The target is a bacterial winged helix-turn-helix transcriptional regulator: MSNIFLLPMKIRHLDSLFEKKVNEYLTKEVGITASQFMILFGVFKCDGLSQKTIASHLKITESAVSRQIENMVKVGYLERQVNPDNRREHILGLTTKGRKVFIEAEESLLEMEEKFFAILSKEETKQFRNILNKLLQQ

The starting binder was a 76-residue minibinder: SDRRARRRSMWVITVGIQFGLSLLAEAAAEADHADHHHDDDDQRRHIARLYRQGRRIYLEAVRRYNEVADLIDAED

Folding the sequences together gives this model.
Amino acid sequence: MSNIFLLPMKIRHLDSLFEKKVNEYLTKEVGITASQFMILFGVFKCDGLSQKTIASHLKITESAVSRQIENMVKVGYLERQVNPDNRREHILGLTTKGRKVFIEAEESLLEMEEKFFAILSKEETKQFRNILNKLLQQ
Amino acid sequence: SDRRARRRSMWVITVGIQFGLSLLAEAAAEADHADHHHDDDDQRRHIARLYRQGRRIYLEAVRRYNEVADLIDAED
Repeated sequence: MSNIFLLPMKIRHLDSLFEKKVNEYLTKEVGITASQFMILFGVFKCDGLSQKTIASHLKITESAVSRQIENMVKVGYLERQVNPDNRREHILGLTTKGRKVFIEAEESLLEMEEKFFAILSKEETKQFRNILNKLLQQ
Repeated sequence: SDRRARRRSMWVITVGIQFGLSLLAEAAAEADHADHHHDDDDQRRHIARLYRQGRRIYLEAVRRYNEVADLIDAED
């Protein structure tokens, strides 16, 4: 019974550690931040993605999103395109370099996930999954 | 090797789920505010676009999640 009260703190610490690893792998192996990845993801998946939507999802200002996009255009990940439905508007697209970086990011994160859980045996992994599923039924 | 080439980062799949849900939530909020103001065609098209994109992104992410889950079940 006594050790059950430490579990909430361990859950928070584990989540923090996992997010730290995400940022480490993206920055060291790919050269982008998690925020930049979110922008790449949104541009890749959405037609005519608005900076307002990106800013809301990232919980930062539209000005900060605009500055990140401008930098990503300068480094060659993004390009501005004329909106085919409204030629006075510009939309964002991924360059060939941006698409390559997006793929590299997913590969890097897959490697990170495999390494993060490699300390667990196959049996420990199954037990952990079952415990998590039981808790998540609530 | 071919099996690994089809695997996807679960973190990235989660990003897709969260982003899709965020777009759907934004569409719902915009639709609720439109009920208190004069509607126009541009606003309705914007709301419809948010729903379509959010739904597509969400369902694709869920499909990819289920593919990974099926692979794990097959190994067990």

The binder's second helix lay along a largely hydrophobic stretch of the target, running from F18, V22 and L109 past F37, M38 and F41 to T53 and H57. Its third helix met target residues K45 to D47, and arginines near its N-terminus paired with target E114. All structures and changes in binding described here were computed, not measured.

## Round 1: position 26

Changing E to M at position 26 made predicted binding go up. Binder E26, on the second helix, had hydrogen-bonded to target T53, whereas methionine packed against T53, S56 and H57. Binder E30 also lost its salt bridge to target K52, so the broader packing apparently outweighed both polar losses. M26 was carried forward.

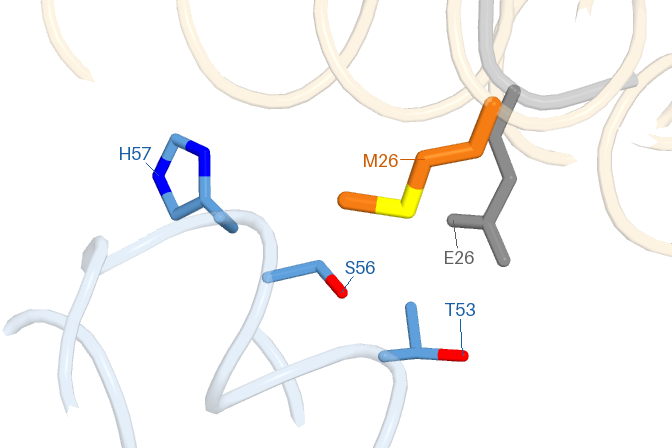
E to M at position 26 beside target T53, S56 and H57, with the old side chain gray, the new one orange and target residues blue. Here and below, any dashes link polar atoms that lie close in one sampled model; the text follows the consensus of the predictions, so the two can differ.

## Round 2: positions 30 and 56

The effect of E to L at position 30 with R to S at position 56 was computed to be strongly unfavorable. No reliable bound structure emerged. Binder E30 no longer had a steady partner, but R56, on the third helix, had hydrogen-bonded to the backbone of target K45. Serine was probably too short to do that, though the leucine may have contributed too.

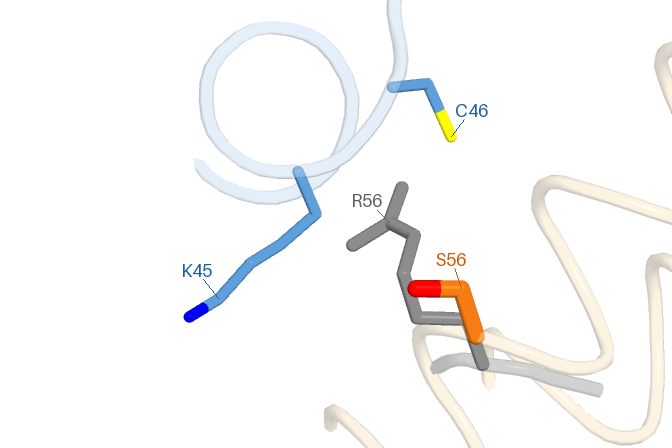
R to S at position 56, overlaid on the earlier pose, near target K45 and C46.

## Round 3: positions 23 and 75

On this prediction, L to D at position 23 with E to L at position 75 made binding much weaker. The complex could not be placed with confidence. Binder L23 had only grazed target C46 and T53, and E75 had no steady contact, so lost contacts explained little. A charge at the interface's edge may have been costly to shield from water.

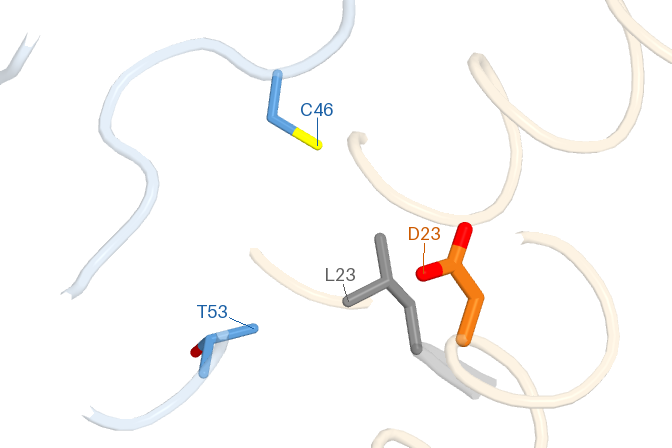
L to D at position 23, overlaid on the earlier pose, near target C46 and T53.

## Round 4: positions 12 and 57

With V to F at position 12 and I to W at position 57, modelled binding dropped sharply. Binder V12 had packed against target F37, F41 and E106, and I57 against F41 and K45, so the two flanked the same target ring from different helices. Either bulky replacement could have crowded it, but no dependable pose remained to check.

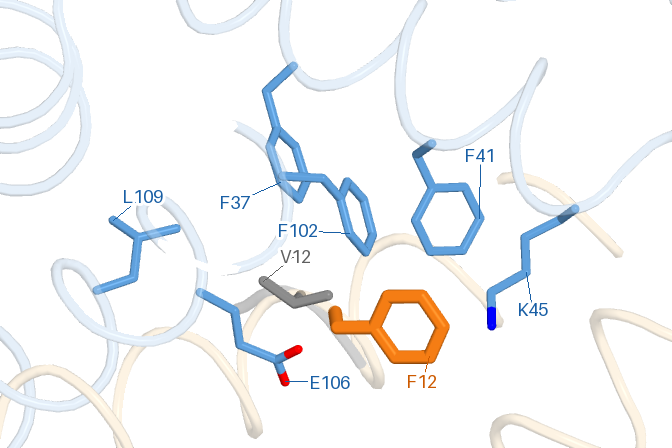
V to F at position 12, overlaid on the earlier pose, among target F37, F41, E106 and L109.

## Round 5: positions 12 and 72

V to K at position 12 with I to Q at position 72 came out as very unfavorable for predicted binding. The binding mode became uncertain. Although target E106 was nearby, lysine brought a long, charged chain to where valine had nestled against F37 and F41, probably a poor fit. Binder I72 had packed against target R129, so its replacement could also have mattered.

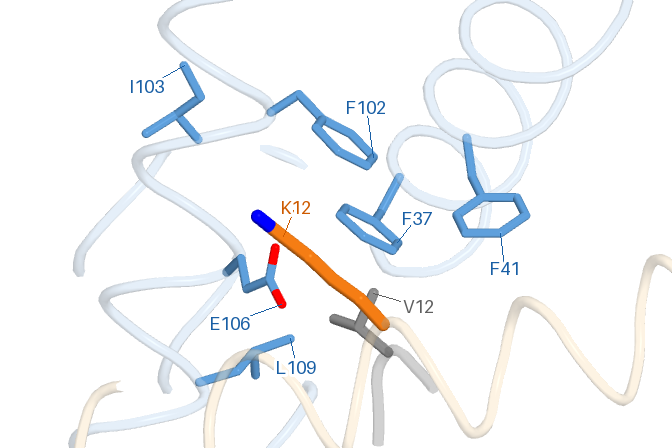
V to K at position 12, overlaid on the earlier pose, near target F37, F41 and E106.

## Round 6: positions 19 and 57

By the prediction, F to M at position 19 with I to M at position 57 weakened binding greatly. Binder F19 had sat among target F41, G42, C46, L49 and H57, with I57 also touching F41. No convincing complex formed. Methionine kept both positions hydrophobic, which suggested that at least one needed a particular shape as well.

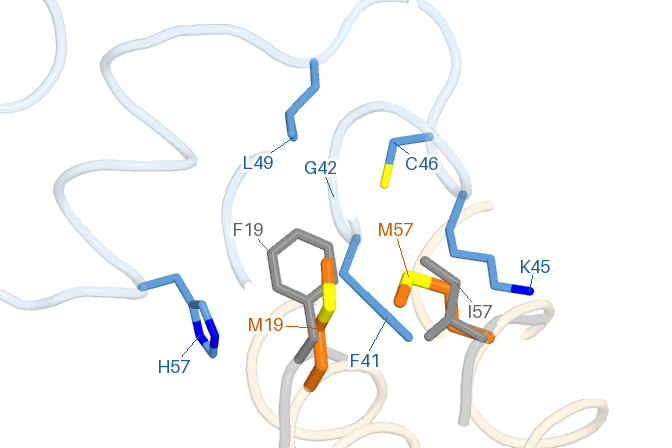
F to M at position 19 and I to M at position 57, overlaid on the earlier pose, around target F41, K45 and H57.

## Round 7: positions 19 and 50

When F to Y at position 19 and L to T at position 50 were applied, predicted binding fell steeply. The pose was unreliable. Tyrosine added a hydroxyl that may have found no partner in the pocket around target F41 and L49. Binder L50 had only brushed target T53, but threonine favors helices less than leucine and might have unsettled the third helix.

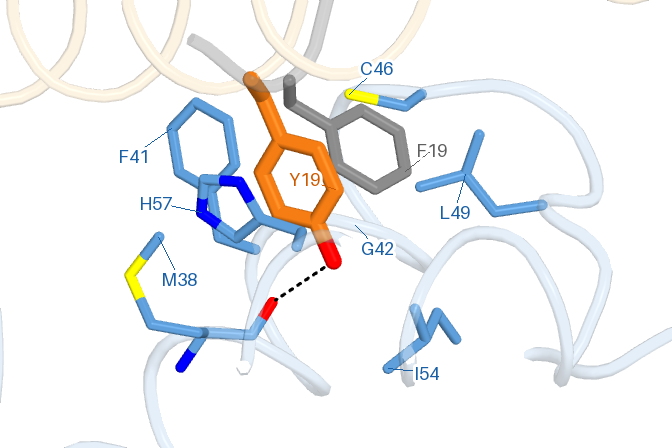
F to Y at position 19 among target M38, F41, L49 and H57.

## Round 8: position 4

The computed effect of R to F at position 4 was essentially nil. Binder R4, on the first helix, had formed a salt bridge with target E114, while phenylalanine found no steady contact. That bridge seemed dispensable, perhaps because binder R7 also paired with E114. The best design so far kept R4.

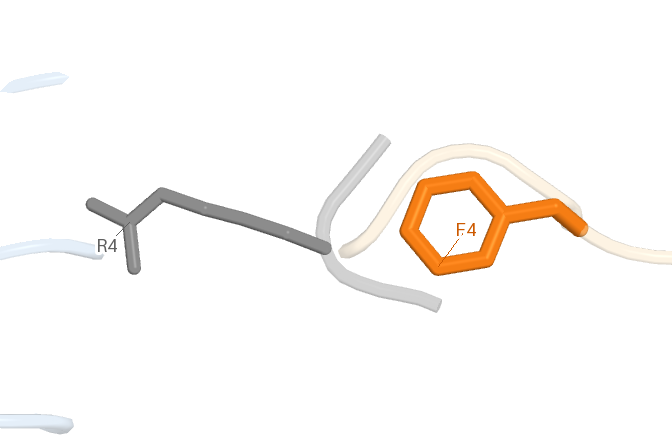
R to F at position 4, with the old binder overlaid on the new pose and no target residue close enough to draw.

## Round 9: positions 23 and 76

In the model, L to R at position 23 with D to E at position 76 made binding far weaker. No trustworthy pose resulted. Binder D76 had touched target K126 and formed a salt bridge with R129, and glutamate preserved its charge. That made the loss of L23, beside target C46 and T53, the likelier cause. Both charges had now fared badly there, though neither was tested alone.

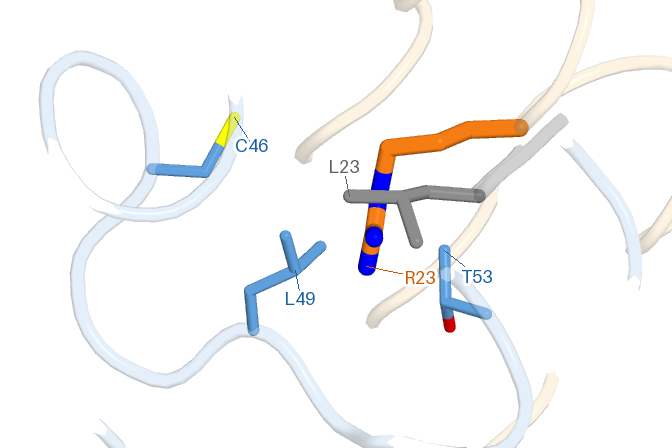
L to R at position 23 near target C46, L49 and T53.

## Round 10: positions 19 and 57

With F to L at position 19 and I to L at position 57, expected binding went far down. The binder had no well-defined placement. Leucine removed the flat ring between target F41 and H57, and shifted the branch point of the side chain against K45. As with the methionines, hydrophobicity alone appeared insufficient.

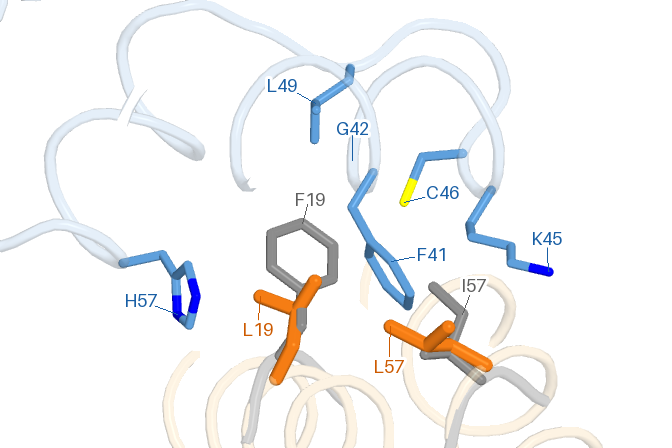
F to L at position 19 and I to L at position 57, overlaid on the earlier pose, around target F41, K45 and H57.

## Round 11: positions 12 and 56

V to L at position 12 with R to M at position 56 had a strongly unfavorable predicted effect. Again the pose was uncertain. Methionine could not donate binder R56's hydrogen bond to the target K45 backbone, and leucine needed more room beside F37 and F41. Every replacement for V12 had been larger, hinting at a tight space, but each came with another mutation.

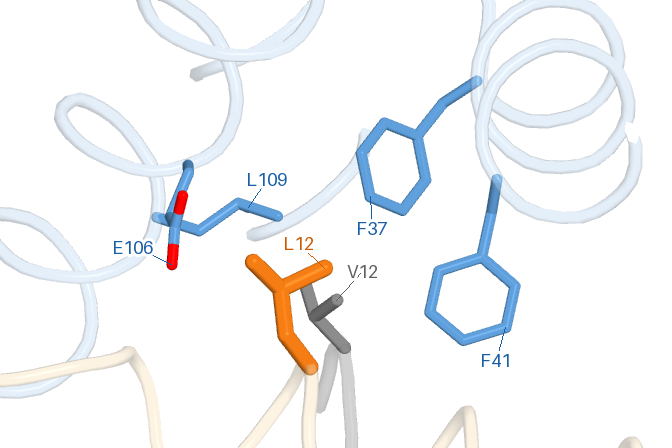
V to L at position 12 among target F37, F41, E106 and L109.

## Round 12: positions 26 and 50

On this prediction, M to T at position 26 with L to Q at position 50 left binding much weaker. No credible complex was found. Threonine probably lacked methionine's reach across target T53, S56 and H57. Binder L50, only lightly touching T53, had again been made polar, so a role in supporting the binder's fold was also possible.

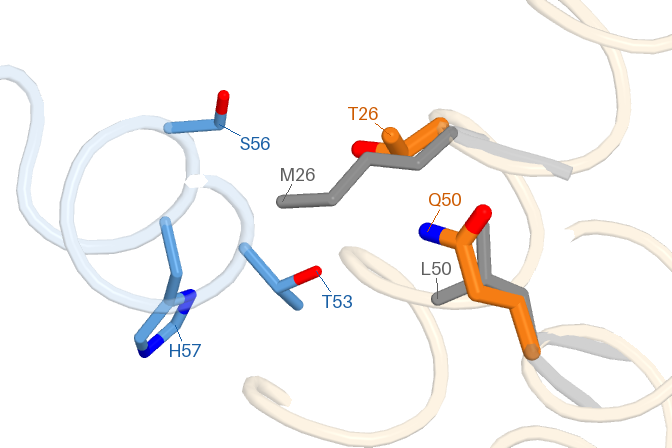
M to T at position 26, overlaid on the earlier pose, beside target T53, S56 and H57.

## Round 13: positions 19 and 53

Applying F to W at position 19 and Q to N at position 53 raised predicted binding. Tryptophan kept phenylalanine's packing on target F41, G42, L49 and H57, traded C46 for I54, and hydrogen-bonded to H57 and the M38 backbone. Binder N53, like the glutamine, packed on target C46 and hydrogen-bonded to the D47 backbone. Elsewhere, binder S9, V15 and R45 gained contacts with target L110, F37 and D85, respectively.

The tryptophan was the likelier contributor, though it was not isolated. Its broad ring and NH may have suited the pocket in a way that methionine, leucine and tyrosine's differently placed hydroxyl could not. Both mutations were kept.

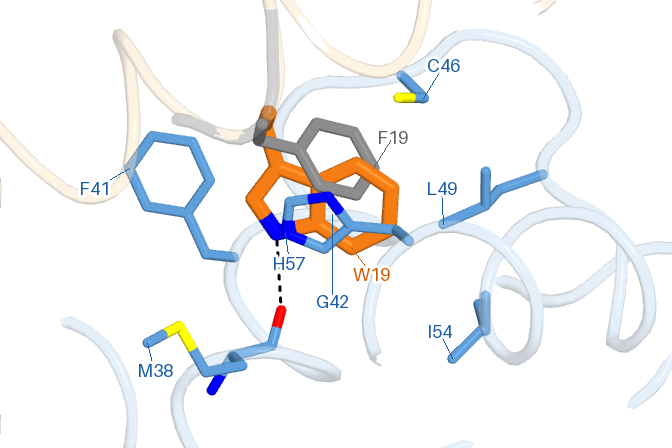
F to W at position 19 among target M38, F41, L49, I54 and H57.

## Round 14: position 11

W to F at position 11 was neutral for computed binding. Phenylalanine retained the packing on target F18, V22, F37 and L109 and the backbone hydrogen bond to E113, but lost tryptophan's hydrogen bond to E19. A few distant contacts also disappeared, including binder I72 on target R129. Aromatic packing seemed to be what counted here. W11 stayed.

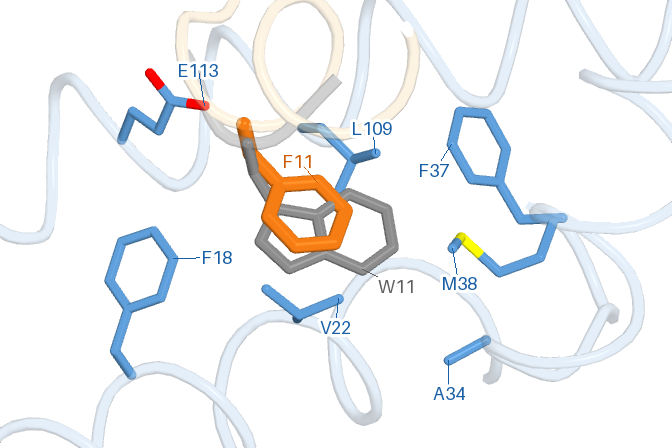
W to F at position 11 among target F18, V22, F37 and L109.

## Round 15: positions 10 and 60

By the prediction, M to K at position 10 with E to N at position 60 made binding no different. Binder position 10 held target E113 through its backbone, which lysine did equally well. Binder E60's faint contact with target K45 vanished, as did I57's with C46. Neither mutation was kept.

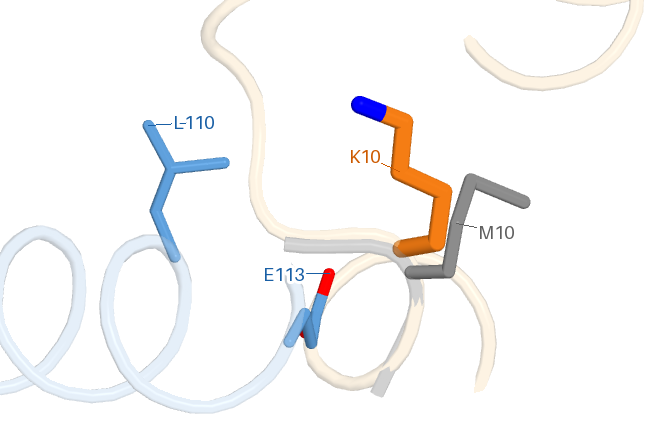
M to K at position 10 near target L110 and E113.

## Round 16: positions 8 and 45

With R to Y at position 8 and R to M at position 45, modelled binding stayed flat. Binder position 8, in a loop, skimmed target L110 either way, and methionine packed on target D85 as arginine had. Binder I57 exchanged target C46 for F41. Neither charge appeared important, and the best design so far was unchanged.

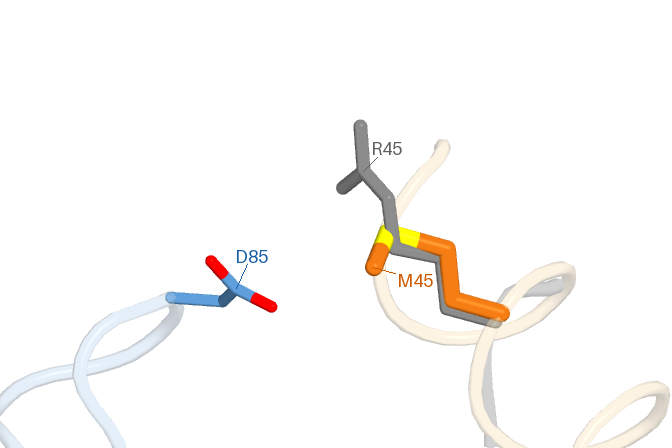
R to M at position 45 beside target D85.

## Round 17: positions 7 and 14

The predicted effect of R to L at position 7 with T to R at position 14 was favorable. In the binder's loop, position 7 gave up its salt bridge with target E114 to pack on L110. On the second helix, T14 had lacked a steady partner, whereas arginine formed salt bridges with target D15 and E19.

Binder R4 and W11 also gained packing on target L110 and A34, respectively, while S9, I72 and D76 lost some. Both new side chains matched their neighbors' chemistry, so the credit could not be divided. Both were kept.

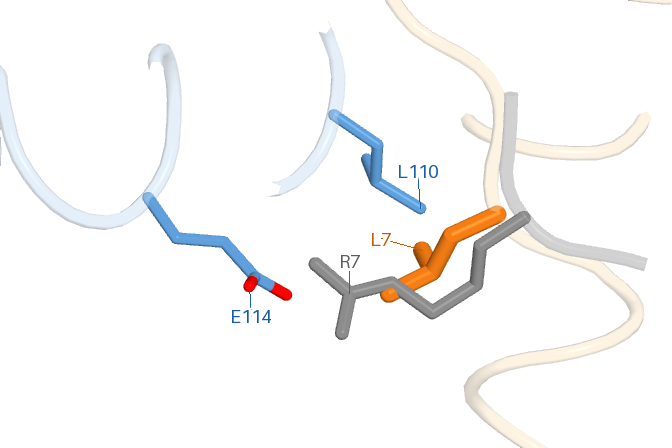
R to L at position 7 near target L110 and E114.

## The resulting design

The best design overall carried L7, R14, W19, M26 and N53. It had a confidently modelled interface and was predicted to bind far better than the start: SDRRARLRSMWVIRVGIQWGLSLLAMAAAEADHADHHHDDDDQRRHIARLYRNGRRIYLEAVRRYNEVADLIDAED

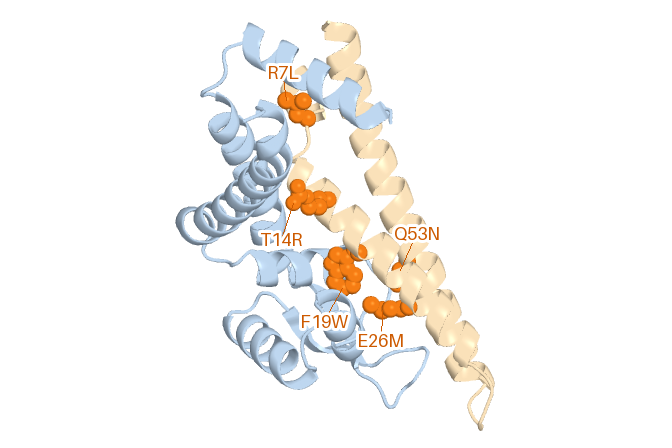
The whole final complex, with the target pale blue, the binder pale orange and side chains that differ from the start as orange spheres.

## What this target wants

The predictions favored a closely fitted hydrophobic face on the binder's second helix. That meant an aromatic at position 11 against target F18, V22 and F37, a small valine at 12 beside F37 and F41, tryptophan at 19 between M38 and H57, and methionine at 26 across T53, S56 and H57. From the third helix, the favored designs kept I57 against target K45, R56 bonded to the K45 backbone, and an amide at 53 bonded to the D47 backbone.

At the margins, they favored leucine at binder position 7 against target L110 together with arginine at 14 facing D15 and E19. Binder positions 4, 8, 10, 45 and 60 tolerated the changes tried.

The mutations to avoid, on these predictions, were larger residues at binder position 12, M, L or Y at 19, charges at 23, threonine at 26, polar residues at 50, and replacements for R56 or I57. All were tested in pairs, so each warning remains an inference.